# Substitutions in a nanobody against a replication factor A domain protein

A phenylalanine on a loop, its aromatic ring flanked by small polar residues, was the most distinctive feature of this site. It belonged to the replication factor A C-terminal domain-containing protein of Caenorhabditis briggsae, the target of a 124-residue nanobody. All structures and outcomes here came from model predictions rather than experiments.

Target sequence: MMKLTLWKDQALKINPQMFSGKVVHGKRLIVKKTENGFISLTMNNHSYFIPISGMENEQVDKLWSWYTNERSSVTIVEQSFQPIAVPKPLHDVQTVEGLFASKATILSIDLDNTFYKGCPECQKSGCEKTLEQFSWIVKLQVNLGDGDTSLHAVVFSSVGERLIEMDGNALANMKQSDIFEHDKLIERLVGMEREWFIRTKKSSFNNKLEHVITGW

Starting nanobody: QVQLVESGGSLVQPGGSLRLSCAASGRIFGNIKMGWFRQAPGKEREFVAAIDWSTGDTNYADSAKGRFTLSRDNTKNTVYLQMNSLKPDDTAVYYCAALEYYADGDIYSKTIYWGQGTQVTVSS

Predicted structure:
Amino acid sequence: MMKLTLWKDQALKINPQMFSGKVVHGKRLIVKKTENGFISLTMNNHSYFIPISGMENEQVDKLWSWYTNERSSVTIVEQSFQPIAVPKPLHDVQTVEGLFASKATILSIDLDNTFYKGCPECQKSGCEKTLEQFSWIVKLQVNLGDGDTSLHAVVFSSVGERLIEMDGNALANMKQSDIFEHDKLIERLVGMEREWFIRTKKSSFNNKLEHVITGW
Amino acid sequence: QVQLVESGGSLVQPGGSLRLSCAASGRIFGNIKMGWFRQAPGKEREFVAAIDWSTGDTNYADSAKGRFTLSRDNTKNTVYLQMNSLKPDDTAVYYCAALEYYADGDIYSKTIYWGQGTQVTVSS
């Protein structure tokens, strides 16, 4: 069983109930491979599904028969497509590239810089499509601490949205209409303790190590 | 797209000072870092200094600390590199650069934009 990931406005266009329990033919799906070898399927604006009658050919009939008669007897195990994070204290995370799991608390967060204007499809602020249409993309800048060490990290996009439980457009609208409520929402994250998944990479721009929270 | 135009490169004596300018034309984005790299003859391009456009935070290479100061003018979309106490080792082509970070799913990606370069020569 393979995970298909939809991003941003592609996710907004899809009604899951249209496809649940149905055989479909996916066209022009994107195979995405991370630098750590993790493979997933994604959609772009050229990807689409074709509805298929469940009785039109042998392969469709086999999938339909399995779904109807045999699926309930199978235990579905959710699999993470994330690379394995190495447990490390924050002190070690700040010295070497890798993907790490670190128990830490959010000590502080930048209230002034919580989102940026980006392309709905590629999320680049410099994309020419942003002249016509844009989305507010979550970008949170946090300081993590574990009692011995503090570390600056960034939280992007859907990870940030999961953390604040709000999408970037709603966050930006909140800041515009009620900055007190925006600041209160973001400040609620201070004191949150998790085992954070942190990716550390060396920036080719300034040769400094940069840290991104990829999950928890 | 960001287009970057450097100016201010010149010949200067050791111990002298020089100010480089980099004007960004076209569209400027809030999620960007701007700065300077340099490349001496026969050497690889190396980082000098950068400023985060949104926060104003600066960082410097060890060779630049204490001698070079990076500043910005948001109204002109321009960064300045004030170089003091210049040494012959500072002789290089100085490139303005802009780095755009953006989300790529749950991770980030980056694009670097380069200027054409301006020559700085420190010689007696």

Numbering ran sequentially along each chain, without an antibody scheme. Each mutant was compared with the baseline, the best design up to that point.

## I107D

Carrying I107D in CDR3, the binder formed a far stronger predicted interaction than the starting design. With isoleucine, it could not be placed reliably on the target. Aspartate formed salt bridges with target strand residues R199 and K201, suggesting that a negative charge anchored the loop on this basic patch. The mutant became the baseline.

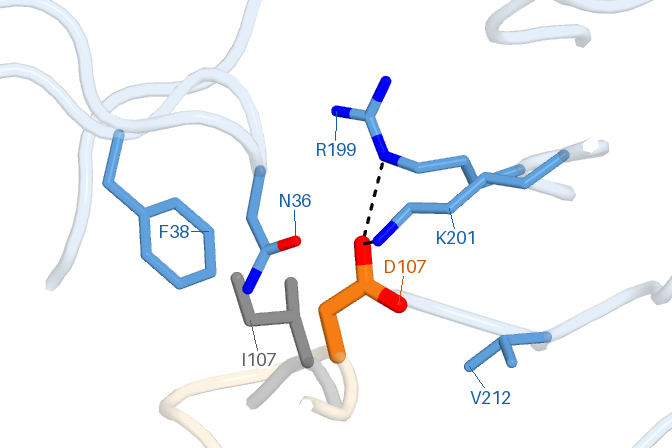
I107D near target R199 and K201, with the old side chain gray, the new one orange and target residues blue. Here and below, any dashes link polar atoms that lie close in one sampled model; a bond that most other predictions lack is treated as absent in the text.

## D106N

D106N in CDR3 basically moved predicted binding nowhere. Asparagine still lay against target V159 and T214 but lost aspartate's hydrogen bonds to target Q82 and S158. Those bonds may have mattered little, or been offset by new contacts, including one from binder T111 to target K124. The baseline kept D106.

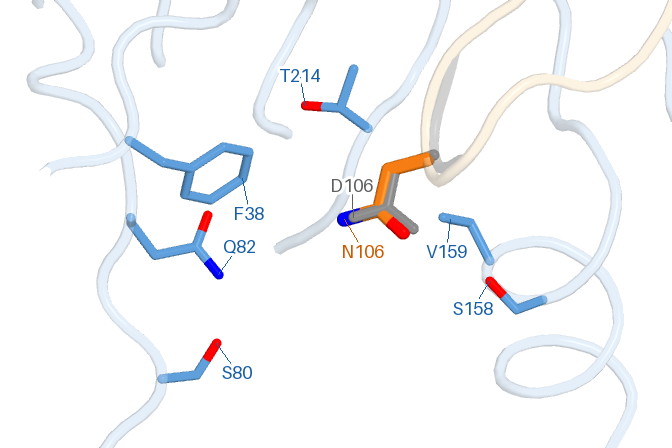
D106N beside target Q82, S158, V159 and T214.

## Y102Q and Y108T

Carrying Y102Q and Y108T in CDR3, the binder was predicted to bind far worse than the baseline. Y102 had rested on target Q123 and K124, while Y108 had covered target F156, K201 and V212 and hydrogen-bonded to E210. With smaller polar side chains, no reliable binding mode remained. Losing either ring could have been responsible, and both tyrosines stayed.

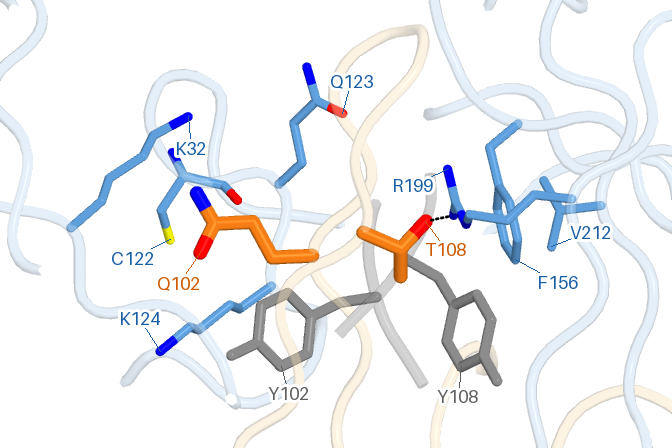
Y102Q and Y108T with target Q123, K124, F156 and V212.

## E100F

The E100F mutant's modelled engagement with the target faded sharply. This CDR3 glutamate had lain along target K124 and S125 and hydrogen-bonded to the backbone of S125 and G126. Phenylalanine is bulkier and cannot make those bonds, which probably explained why the complex no longer took a dependable shape. E100 was retained.

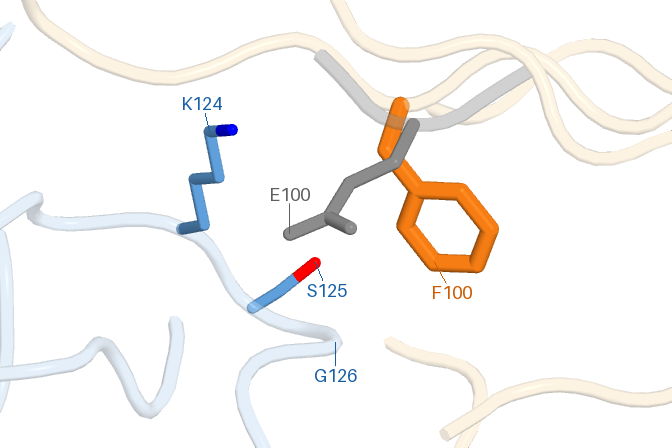
E100F beside target K124, S125 and G126.

## F29Q

The binder was altered by F29Q in CDR1, and its predicted grip loosened. The ring had spanned target S125 and G126, whereas glutamine reached only S125. A broad nonpolar face seemed to cover this loop better, even though the mutant gained a hydrogen bond from binder T111 to target K124. The substitution was dropped.

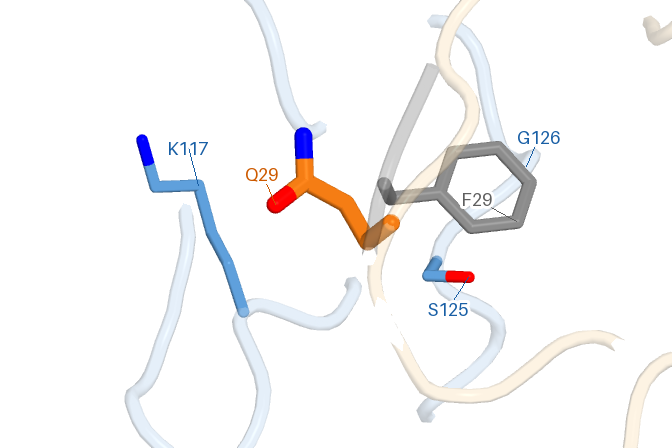
F29Q with target K117, S125 and G126.

## D107V

With D107V in CDR3, computed binding weakened greatly. Valine could not replace the salt bridges to target R199 and K201, and the binder's placement became uncertain, as it had been with isoleucine. Both nonpolar residues thus pointed to the value of the carboxylate, which stayed.

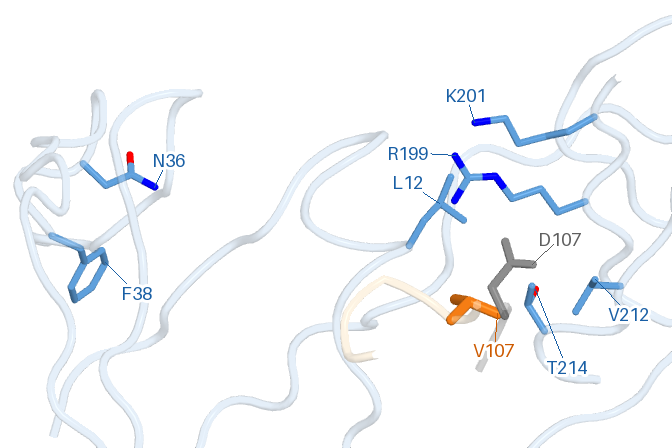
D107V near target R199, K201 and V212.

## K110E

Carrying K110E in CDR3, the binder formed a stronger predicted interaction than the baseline. Lysine had hydrogen-bonded to target S204. Glutamate bonded to target S203, S204 and the S204 backbone, plausibly because a carboxylate can accept hydrogen bonds from both hydroxyls and backbone amides. Nearby, target E210 exchanged a hydrogen bond with binder Y108 for a salt bridge with binder K33. This mutant became the baseline.

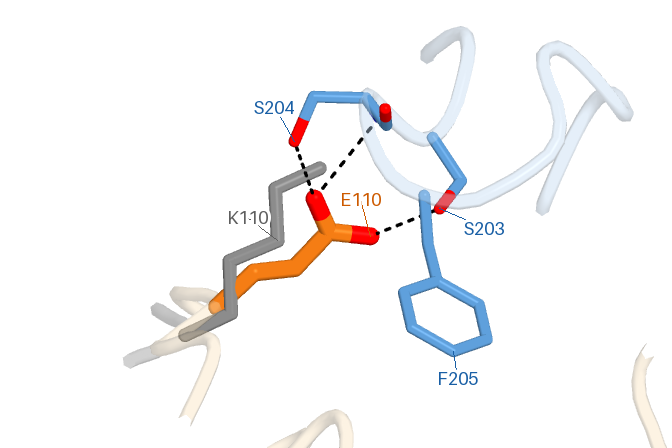
K110E beside target S203, S204 and F205.

## K33R

K33R in CDR1 pushed predicted binding essentially neither up nor down. Arginine preserved lysine's salt bridge to target E210, so either positive side chain appeared to serve in this setting. The baseline kept lysine.

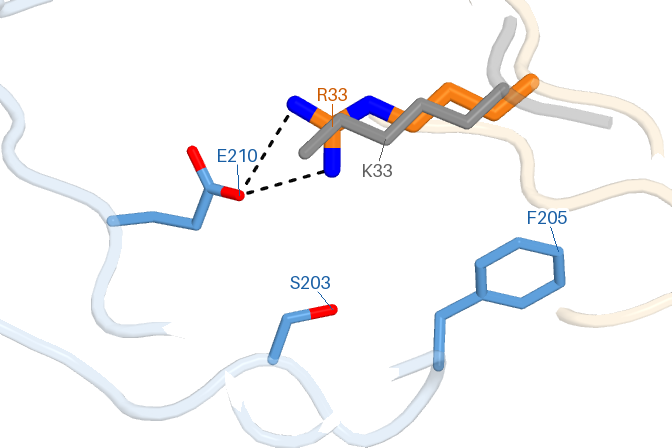
K33R with target S203, F205 and E210.

## Y101W

Carrying Y101W in CDR3, the binder was expected to bind much like the baseline. Tyrosine had contacted target F156, and the larger indole also reached target V154, E210 and V212. The wider contact brought no evident benefit, and tryptophan was not adopted.

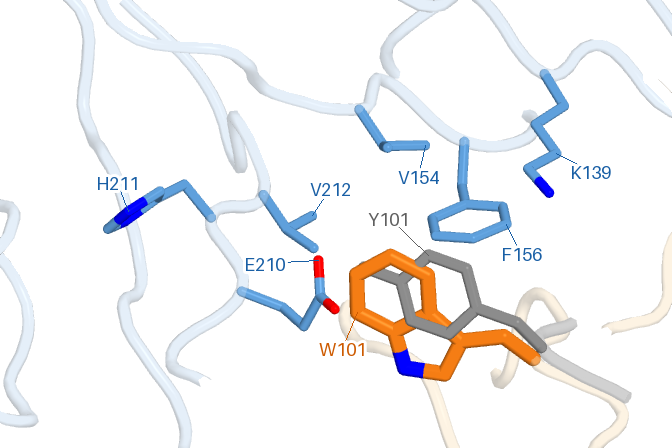
Y101W among target V154, F156, E210 and V212.

## L99D and Y108F

With L99D and Y108F in CDR3, the mutant's modelled engagement intensified. Aspartate lay against target F205, as leucine had. F108 still touched target K201 but lacked tyrosine's contacts with F156 and V212 and its backbone hydrogen bond to K201. Binder N31 and Y102 now met target F156 instead. These rearrangements did not clearly explain the gain or single out either substitution, and both entered the baseline.

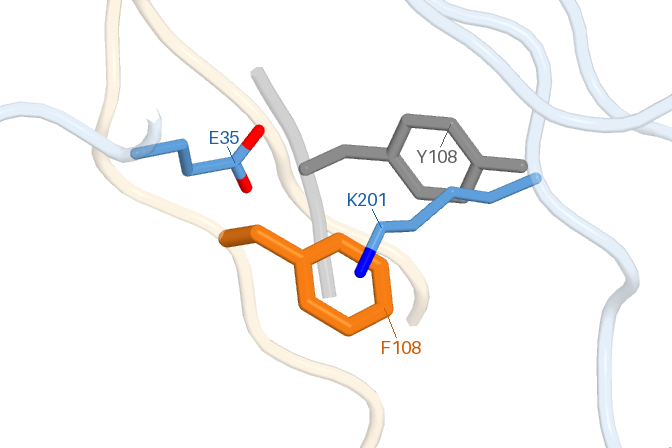
Y108F near target E35 and K201, with the old binder laid onto the new pose.

## S109R and Y113H

The binder was altered by S109R and Y113H in CDR3, which loosened its predicted grip. S109 had hydrogen-bonded to target K124, and Y113 had grazed target G126. Neither replacement held a lasting contact, and the binder shifted, bringing its R27 against target T130 and L131. Arginine may have been unwelcome near the target's lysine, but the two substitutions were not separated. Neither was kept.

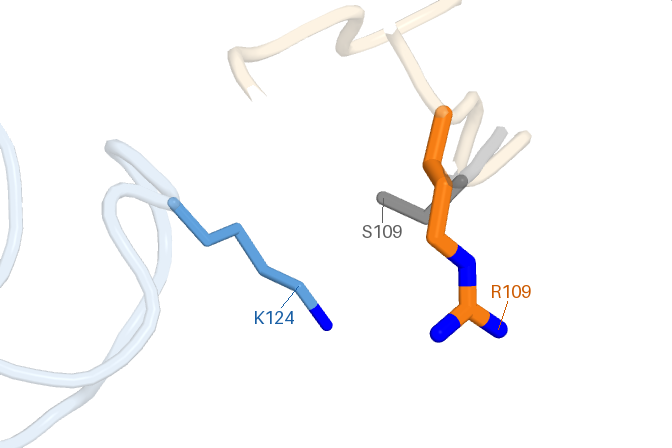
S109R with target K124.

## I32L and Y101I

With I32L in CDR1 and Y101I in CDR3, predicted binding improved. Position 32 only brushed target S125 before and after. In this baseline Y101 had contacted target E210 and V212, whereas isoleucine met F156 and E210. Binder N59 also gained a hydrogen bond to target K208. A compact hydrophobic side chain may have fitted well beside F156, although the credit belonged to the pair, which joined the baseline.

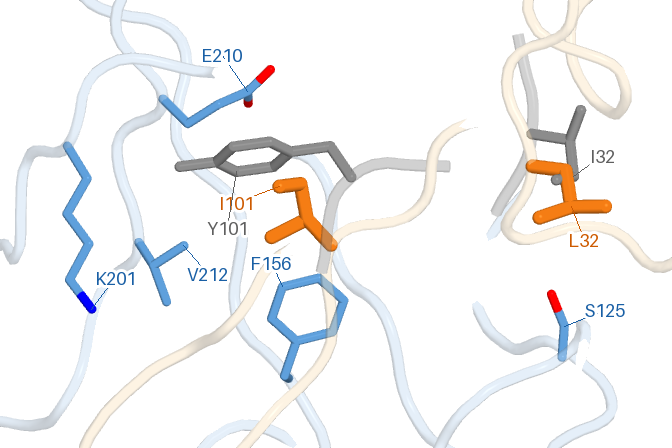
Y101I and I32L with target S125, F156, E210 and V212.

## G105Y and F108W

Carrying G105Y and F108W in CDR3, the binder formed a predicted interaction that roughly matched the baseline's. Tyrosine reached target S158 and V159, where glycine had made no stable contact. Tryptophan covered target R199, K201, E210 and V212 as phenylalanine had, but its backbone no longer bonded to K201, and binder D107 lost its salt bridge to R199. Gains and losses perhaps cancelled, and the baseline stood.

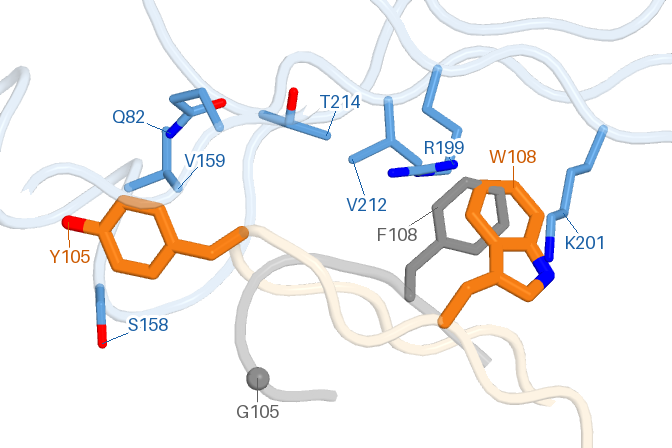
F108W and G105Y with target S158, V159, R199 and K201.

## K33R and F108Y

Together, K33R in CDR1 and F108Y in CDR3 pushed computed binding downward. Arginine kept the salt bridge to target E210 and added contacts with S203 and F205, while tyrosine added hydrogen bonds to the target backbone at K201 and E210. However, binder E110 now sat close to target E210, and binder I101 lost contact with that residue. Repulsion between the glutamates may have outweighed the new bonds. The pair was set aside.

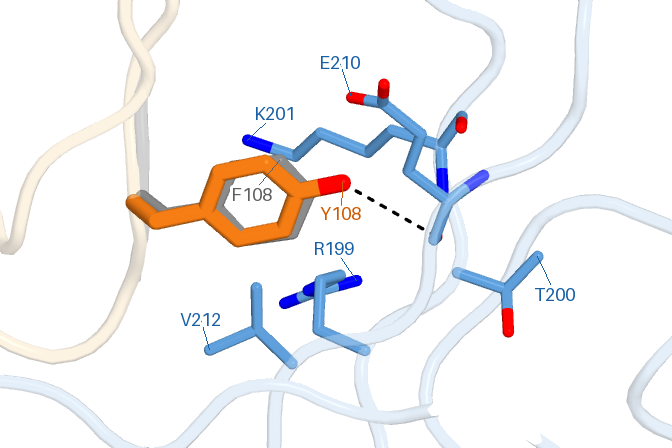
F108Y near target R199, K201, E210 and V212.

## I112G

Carrying I112G in CDR3, the binder was predicted to bind far worse than the baseline. Isoleucine had pressed against target S204 and F205, and glycine held neither. Binder V2 also lost its backbone hydrogen bond with target G126. Removing the side chain probably uncovered part of the target's ring and made CDR3 more flexible. I112 stayed.

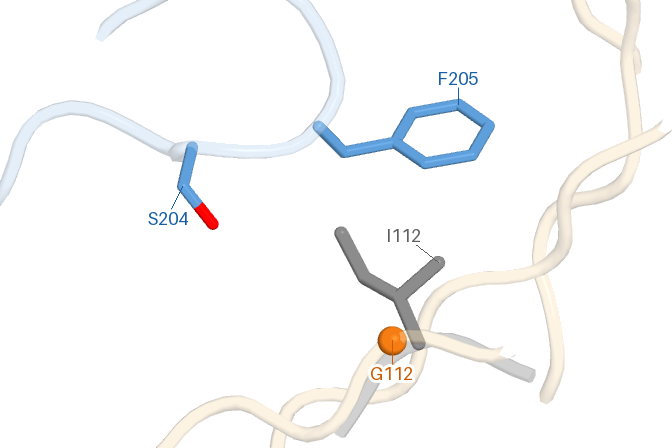
I112G beside target S204 and F205.

## T55F and D99N

With T55F in CDR2 and D99N in CDR3, the mutant's modelled engagement remained about steady. Threonine had skimmed target D110, N113 and Q141, while phenylalanine settled against Q141, V142 and H152. Asparagine kept aspartate's contact with target F205, hinting that charge at binder position 99 was not essential. Neither substitution was carried forward.

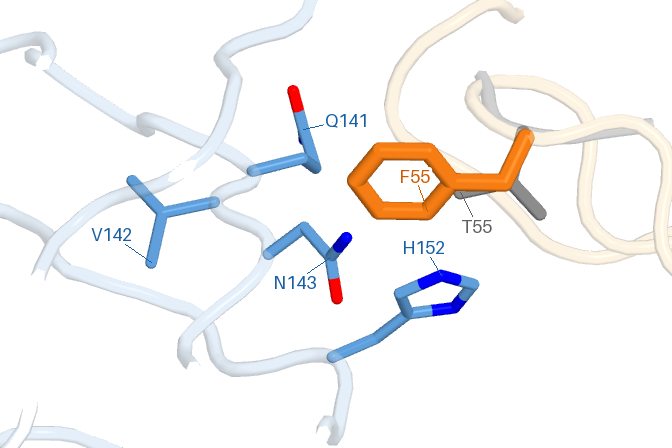
T55F near target Q141, V142 and H152, with the old binder laid onto the new pose.

## A103Q and F108D

The binder was altered by A103Q and F108D in CDR3, and its predicted grip stayed much as it was. Glutamine traded alanine's contact with target F156 for hydrogen bonds to S157 and S158. Aspartate gave up some of the ring's packing but formed salt bridges with target R199 and K201. Polar contacts may have compensated for lost nonpolar ones, and the baseline was unchanged.

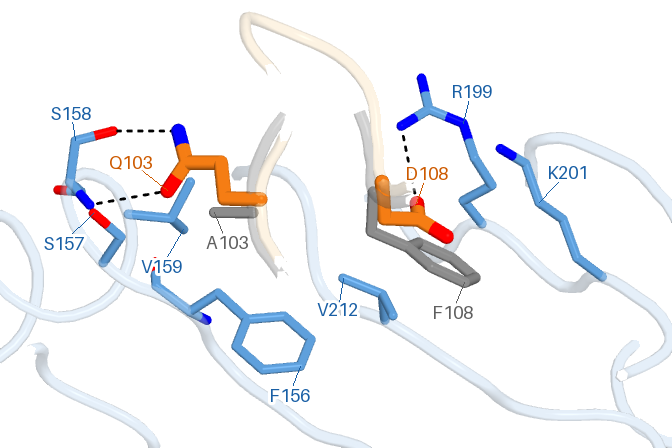
F108D and A103Q with target S157, S158, R199 and K201.

## The resulting design

The best design carried I32L, L99D, Y101I, I107D, Y108F and K110E. It had a confidently modelled interface and was predicted to bind far better than the start.

Final sequence: QVQLVESGGSLVQPGGSLRLSCAASGRIFGNLKMGWFRQAPGKEREFVAAIDWSTGDTNYADSAKGRFTLSRDNTKNTVYLQMNSLKPDDTAVYYCAADEIYADGDDFSETIYWGQGTQVTVSS

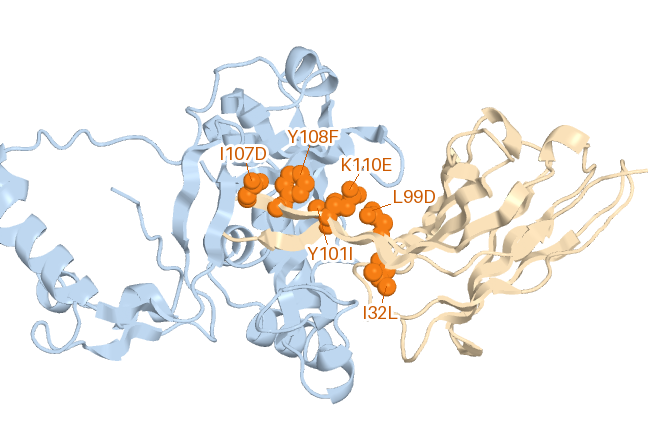
The final complex, with the target pale blue, the binder pale orange and side chains that differ from the start as orange spheres.

## What the target wanted from a binder

The predictions favored an interface led by an acidic CDR3: D107 at target R199 and K201, E100 at the backbone of target S125 and G126, and E110 at target S203 and S204. They also favored nonpolar cover, with binder I112 against target F205 and binder F29 over the S125 loop.

Other binder positions allowed more choice. Lysine or arginine at 33 paired with target E210. Isoleucine at 101 and phenylalanine at 108 each belonged to a favorable pair, though 108 also accepted tryptophan or aspartate alongside other substitutions.

The predictions disfavored hydrophobic replacements at binder positions 100 and 107, glycine at 112, glutamine at 29 and the joint loss of the rings at 102 and 108. They also disfavored S109R with Y113H, and K33R with F108Y. Mutants with larger aromatics at 55, 101 or 105 touched more target residues at those positions without improving predicted binding.